Researcher: The target is a ribonucleoside-diphosphate reductase from Alphaproteobacteria, possibly just one domain of it: MPNRRASETFDLEVAGLTYTATISRFDDGRPGEVFITSNKTGSAADTAARDAAIVASIAMQYGAPVDVIRRALCRDSSGRANGPLGVVLDLVAEGGAS

The starting design is a 90-residue minibinder: SIRLRARRRRGFVLTGEVRVGDRPPRTAKFLDDPSVTTRHSDPDGSNRYRILAIRRLSDDRYRLKLEVTYRDENGRPRTEVVDRTVTLEQ

Predicted complex (target, then binder):
């Protein structure tokens, strides 16, 4: 089965660390998989990013909306995402509350 | 030759309509977070964006600096930097 599903790749610098995040979508266009790595392969930041992305992917595949996931992640007092998963989910979330 | 128009998509997320010359416009995504920089491409691979800086000047005015990479009429990659103040559209 050829896979021509759209994916988006973001290179992010968050809190002085560089990450690569790839978002893949279901056939209906909803995000269904996210993969995140740090350029510091094998570091604690790399492991945390990979694990967070795996858990988020499982949640989305079981039907959790992206908006529910991203709003539950750690944020600073201004409401900005603290980590790379929150950043990328904020960037790809569709629609939203005004 | 690059034209940029921006609007708020949601919360801290902005979108920028990027037009290179007479080509169809494309949409870049910006995060209003000066501690974060991003790089991404259009879904069809037409343009690539590196968001170098974003500063909120007021509720609806931002200073945006982005690098746009595209292919010229001969298929060669070209990179241009857009560094300008924009007023967000409704």
């Amino acid at each position: 089965m050829p896979n021509r599903r759209a994916s988006e790749t973001f290179d992010l610098e968050v809190a002085g660390l560089t990450y690569t995040a790839t978002i893949s979508r279901f056939d209906d266009g909803r995000p269904g998989e996210v993969f995140i790595t740090s350029n510091k392969t094998g570091s604690a930041a790399d492991t945390a990013a990979r694990d967070a992305a795996i858990v988020a992917s499982i949640a989305m595949q079981y039907g959790a909306p992206v908006d529910v996931i991203r709003r539950a992640l750690c944020r600073d007092s201004s409401g900005r995402a603290n980590g790379p998963l929150g950043v990328v989910l904020d960037l790809v979330a569709e629609g939203g509350a005004s | 030759s690059i034209r940029l128009r921006a609007r708020r998509r949601r919360g801290f997320v902005l979108t920028g309509e990027v037009r290179v010359g007479d080509r169809p416009p494309r949409t870049a995504k910006f995060l209003d977070d000066p501690s974060v920089t991003t790089r991404h491409s259009d879904p069809d691979g037409s343009n690539r964006y590196r968001i170098l800086a974003i500063r909120r000047l007021s509720d609806d005015r931002y200073r945006l600096k982005l690098e746009v990479t595209y292919r010229d009429e001969n298929g060669r990659p070209r990179t241009e930097v857009v560094d300008r103040t924009v007023t967000l559209e409704q």

How does it sit?

Modeller: All structures here are computed, and the verdicts reflect interface predictions, with no affinity measured. The binder's fourth strand pairs with a target strand, T37 bonding backbone to backbone with target E13, and R39 with target D11. Binder V13 and L31 lie against the target helix bearing V87, D90 and L91. Binder F12, D32 and D33 meet the target loop around R80, while binder K29 forms a salt bridge with target E8.

Researcher: What do F12Y and I51L do?

Modeller: F12, in a loop, rests against target S78, G79 and R80; I51, on the fifth strand, has no steady contact. The pair is predicted to be helpful and enters the working design. Y12 still leans on target R80 and adds hydrogen bonds to D90 and the A81 backbone. L51 remains out of contact, so tyrosine's hydroxyl is the likelier cause, though this step doesn't isolate it.

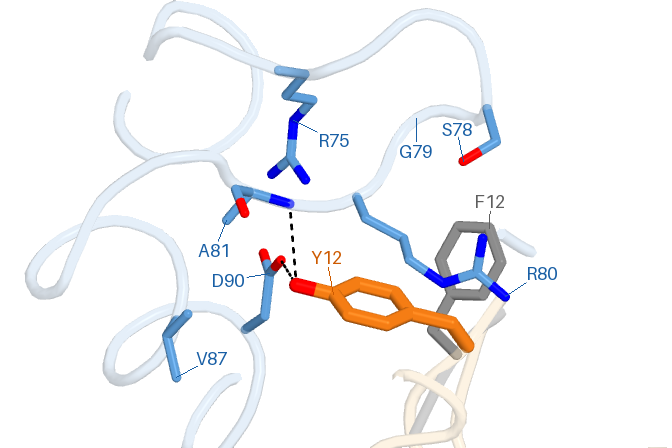
F12Y beside target R80, A81 and D90, with the old side chain gray, the new one orange and target residues blue. These views use one predicted model apiece and draw its polar contacts as dashes; the text goes by what most predictions agree on, which may be fewer bonds.

Researcher: What about P34Y with H40I?

Modeller: Loop residue P34 has no lasting contact, and H40, on the pairing strand, touches target F10. This variant ranks worse. Y34 finds no partner and I40 keeps the F10 contact, but binder D32 and T37 lose backbone bonds. Removing proline may loosen the loop between them.

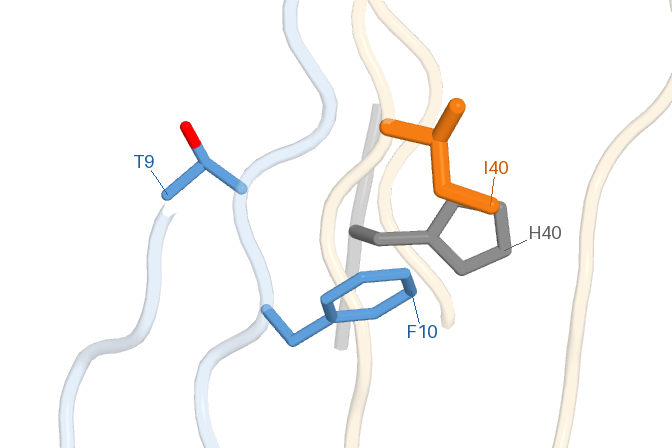
H40I beside target T9 and F10.

Researcher: And R9F with L31Y?

Modeller: R9, on the first strand, hydrogen-bonds to the backbone of target L91 and A93. L31, on the third, touches target V87 and L91. The result is a much poorer predicted binder. F9 rests on target E94 without those bonds. Y31 bonds to target D90 and A81 while Y12 loses its A81 bond, suggesting the tyrosines compete for one site.

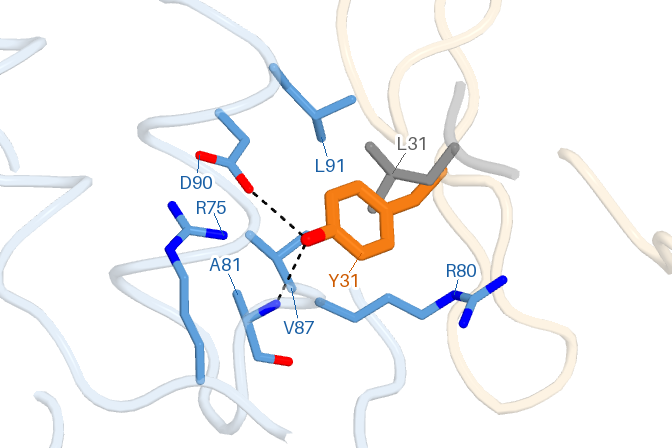
L31Y among target A81, V87, D90 and L91.

Researcher: How do Y12T and R39Q fare?

Modeller: Y12 links target R80, A81 and D90, and R39 pairs with target D11. The change is predicted to be very damaging. Q39 keeps the pairing and adds a hydrogen bond, but T12 only grazes D90. Threonine has a hydroxyl, yet probably lacks the reach to place it.

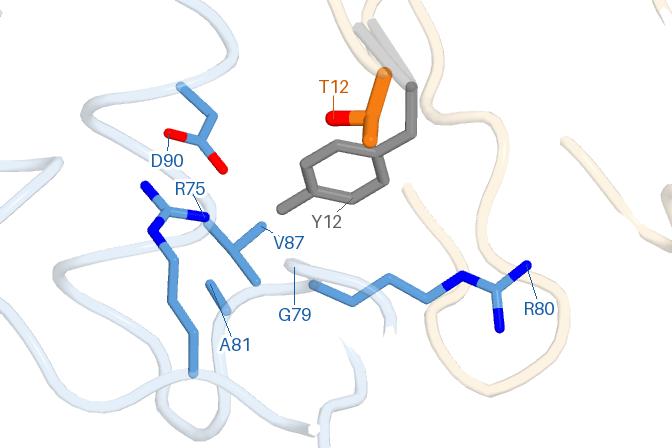
Y12T near target R80, A81 and D90.

Researcher: Suppose we take R10S and L31I.

Modeller: R10, on the first strand, bonds to the backbone of target D90, A93 and E94, while lying against the similarly charged R70. L31 covers target V87 and L91. The variant is predicted to bind more weakly. I31 keeps both contacts, whereas S10 has none that persist, so the shortened side chain at 10 is the likelier cost.

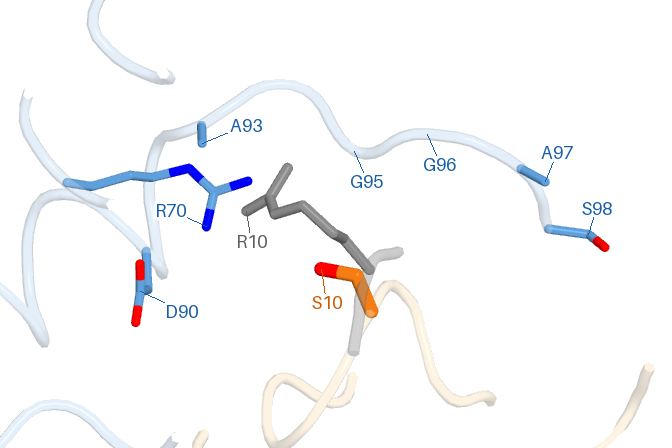
R10S near target R70, D90 and A93.

Researcher: What happens with R9V and K29H?

Modeller: R9 bonds to the target backbone at the helix end. K29, on the third strand, bridges to target E8, near R25. This step ranks far worse. V9 only brushes target G95 and G96, and H29 scarcely meets L91. Losing polar links at both sites may explain it.

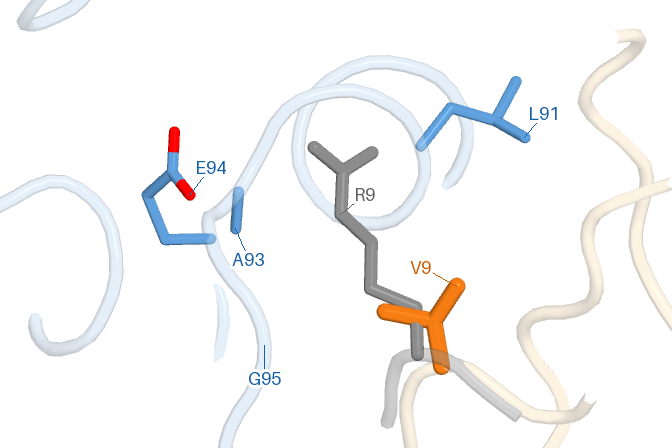
R9V near target L91, A93 and G95.

Researcher: And T37D with T38Y?

Modeller: Both are on the pairing strand, T37 bonded to target E13 and T38 against target L12. Together the substitutions are predicted to be very harmful. Those contacts survive, but D37 puts a negative charge beside E13, and binder R9 loses its bond to target L91. Repulsion is plausible, as is poorer strand formation with aspartate.

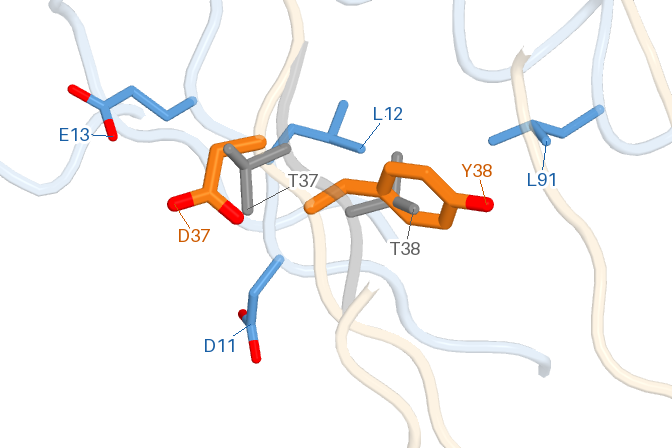
T37D and T38Y opposite target D11, L12 and E13.

Researcher: What of R10N and Y12N?

Modeller: R10 and Y12 both hydrogen-bond to target D90 and to nearby backbone. The variant ranks much worse, with no reliable placement on the target. Asparagine can form hydrogen bonds, but may be too short to make these.

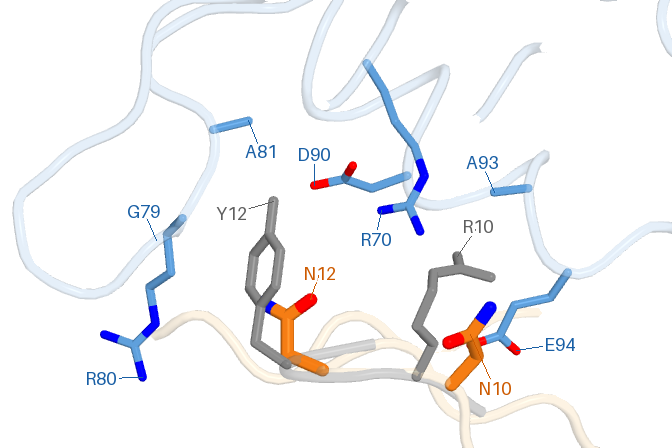
R10N and Y12N with target R70, R80, A81 and D90.

Researcher: How about S35V and T37H?

Modeller: Loop residue S35 skims target E13 and A15, and T37 pairs with E13. This is a far poorer predicted binder, and its position is uncertain, so there are no new contacts to interpret. Threonine's branched side chain favors strands, which may matter at 37.

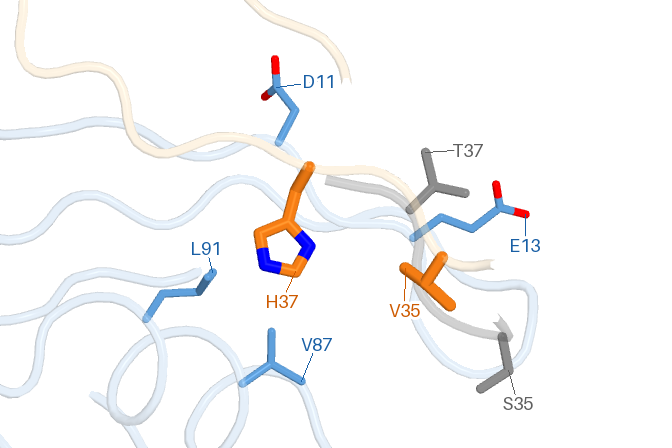
T37H and S35V laid onto the earlier design's pose, near target D11 and E13.

Researcher: What does L31Y do alongside V36A?

Modeller: L31 lies on target V87 and L91, while loop residue V36 lightly touches target E13, V14 and V87. The pair is predicted to be severely damaging, and no dependable complex emerges. Both variants with Y31 fare badly, hinting that it is too bulky or polar here, though neither tests it alone.

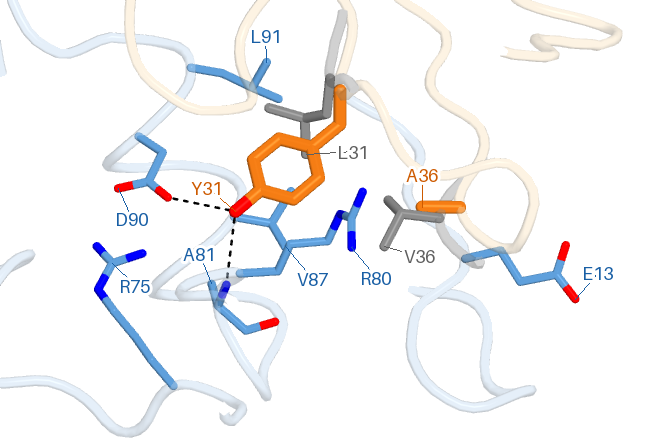
L31Y and V36A near target E13, V87 and L91.

Researcher: And Y12I with L31V?

Modeller: Y12 bonds to target A81 and D90, and L31 spans target V87 and L91. Predicted binding is much weaker. I12 keeps only its contact with target R80, and V31 only L91. Isoleucine cannot supply tyrosine's hydrogen bonds, which probably contributes.

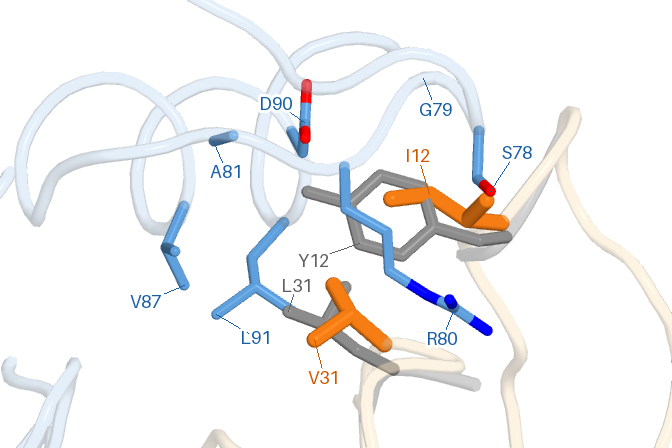
Y12I and L31V near target R80, V87, D90 and L91.

Researcher: What comes of R9Y and L31M?

Modeller: R9 bonds to the backbone of target L91 and A93; L31 sits against target V87 and L91. The combination ranks far worse. Y9 retains only the A93 bond, M31 keeps both contacts, and binder R10 leaves target R70. These modest changes don't explain so large a drop.

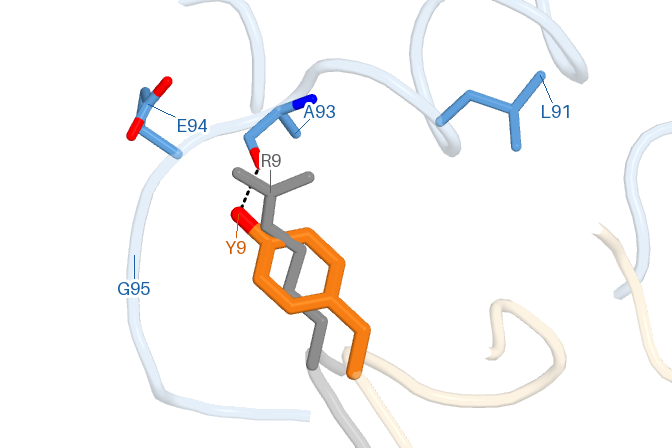
R9Y beside target L91, A93 and E94.

Researcher: Consider K29W and H40T.

Modeller: K29 makes the salt bridge to target E8, and H40 touches target F10. The substitutions are predicted to be highly harmful, leaving no trustworthy binding arrangement. Tryptophan, like histidine earlier, lacks lysine's dependable positive charge, though T40 may share the blame.

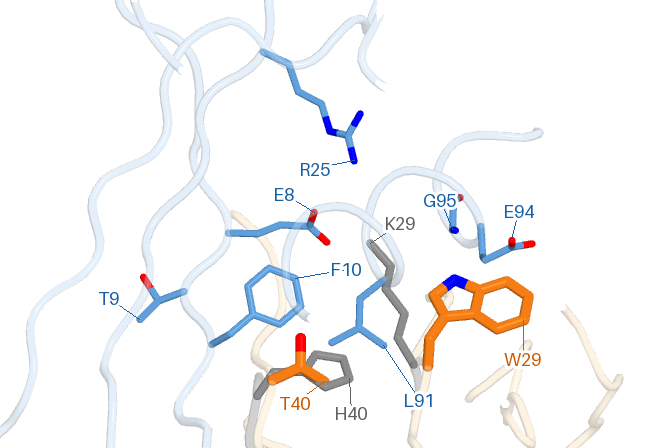
K29W and H40T near target E8, F10 and R25.

Researcher: What about R10H and R39L?

Modeller: R10 bonds to the helix end, close to target R70, and R39 pairs with target D11. This variant is predicted to bind more tightly and becomes the working design. H10 keeps the backbone bonds to target D90 and A93 and nestles against both, plus G95. L39 keeps the pairing and adds side-chain contact with D11. Binder H40 gains a hydrogen bond to target E8 and D33 a salt bridge to R80, though L31 loses V87. Histidine, usually neutral, may relieve repulsion from R70, but either substitution could be responsible.

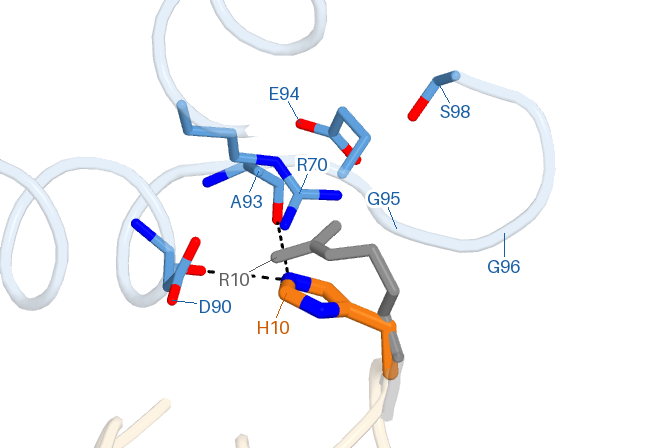
R10H beside target R70, D90, A93 and G95.

Researcher: From there, how do R9I and F30I fare?

Modeller: R9 now rests against target E94, and F30, on the third strand, just brushes target L91. The result is a much poorer predicted binder. I9 only grazes E94, and I30 remains marginal. Losing a positive charge near E94 may matter, or F30 may support the binder's fold.

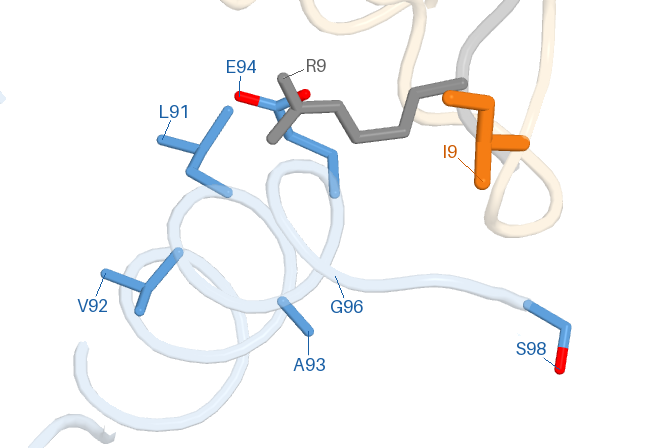
R9I near target L91, A93 and E94.

Researcher: And P34H with E67R?

Modeller: Neither P34 in its loop nor E67 on the sixth strand holds a steady target contact. The step ranks worse. The new residues stay clear too, yet binder H10, D32 and T37 each lose a backbone bond. D32 and T37 also lose theirs with P34Y, again suggesting that proline shapes this loop.

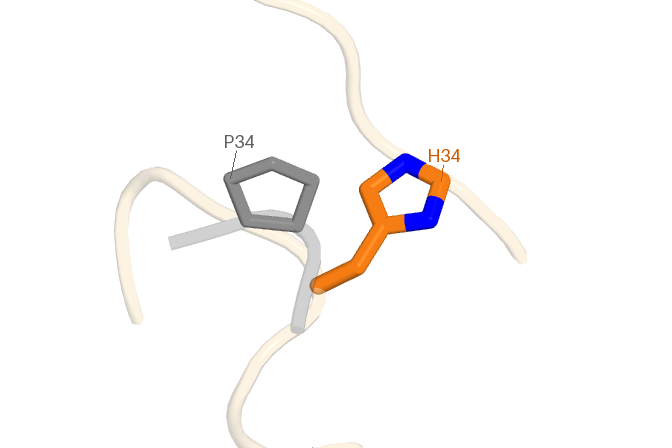
P34H, with no target residue close enough to be drawn.

Researcher: What do H10N and L39R do?

Modeller: H10 bonds to the backbone of target D90 and A93, and L39 lies against target D11. The pair is predicted to be strongly damaging. R39 forms a salt bridge with D11, but N10 makes only glancing contacts, and binder H40 and S41 lose bonds to target E8 and T9. The salt bridge apparently cannot offset those losses.

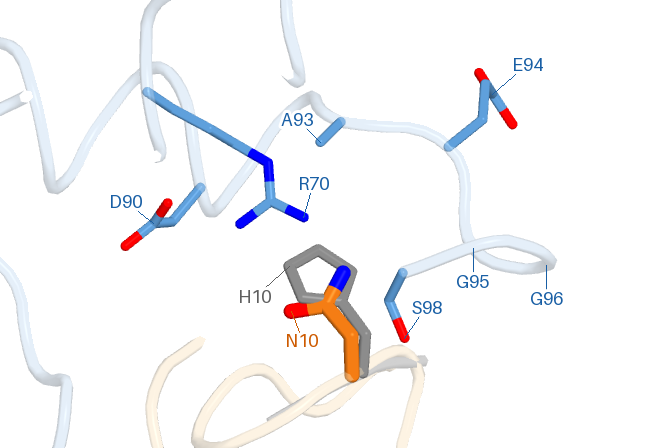
H10N near target R70, D90 and A93.

Researcher: How about H10R with Y12K?

Modeller: H10 holds the helix end, and Y12 connects target R80, A81 and D90. The variant ranks far worse and cannot be placed with confidence. Arginine at 10 is compatible with earlier complexes, so suspicion falls on K12, which removes the ring and hydroxyl and brings positive charge toward target R80.

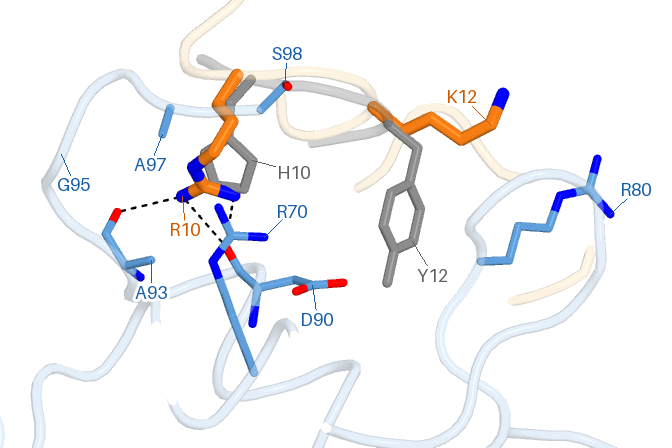
H10R and Y12K with target R70, R80 and D90.

Researcher: And R9L with T38H?

Modeller: R9 contacts target E94, and T38 contacts target L12. Binding is predicted to be far weaker. L9 touches target G95 instead, H38 stays on L12, and binder K29 loses target F10. Giving up arginine's polar tip may again be costly, as may losing a strand-favoring threonine.

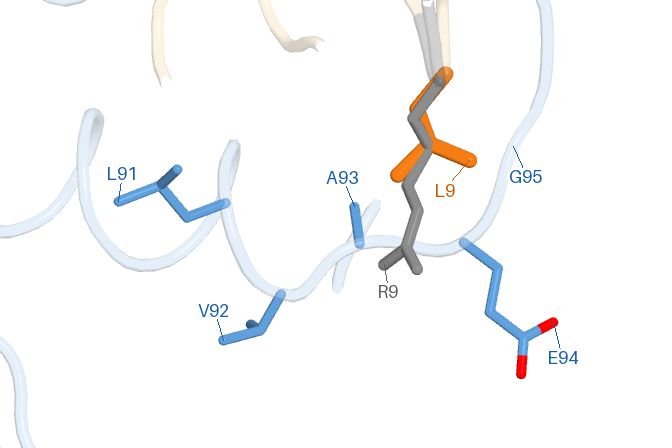
R9L near target E94 and G95.

Researcher: Which design comes out best overall?

Modeller: The one carrying F12Y, I51L, R10H and R39L. It ranks far better than the start and has a confidently predicted interface: SIRLRARRRHGYVLTGEVRVGDRPPRTAKFLDDPSVTTLHSDPDGSNRYRLLAIRRLSDDRYRLKLEVTYRDENGRPRTEVVDRTVTLEQ

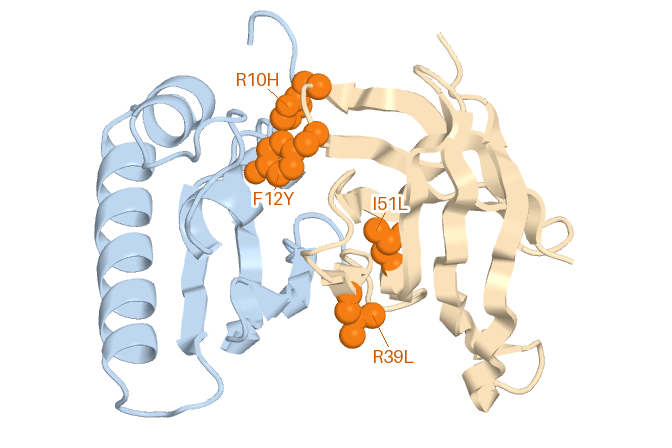
The whole final complex, with the target pale blue, the binder pale orange and side chains that differ from the start as orange spheres.

Researcher: So what does this target want from a binder?

Modeller: The predictions favor a binder strand paired with target T9, D11 and E13, with threonines at 37 and 38, leucine at 39 and histidine at 40. At 12 they favor tyrosine, whose ring meets target R80 while its hydroxyl can reach A81 and D90. At 10 they favor a hydrogen-bond donor that reaches the helix end, with histidine offering this without arginine's charge beside target R70.

They also favor keeping binder R9 near target E94, K29 against E8, L31 on L91, and D32 and D33 by R80, with P34 following in the loop. They disfavor short side chains at 10 or 12, hydrophobic or aromatic replacements at 9, tyrosine at 31 and negative charge facing target E13. Since the substitutions come in pairs, each single-position preference remains an inference.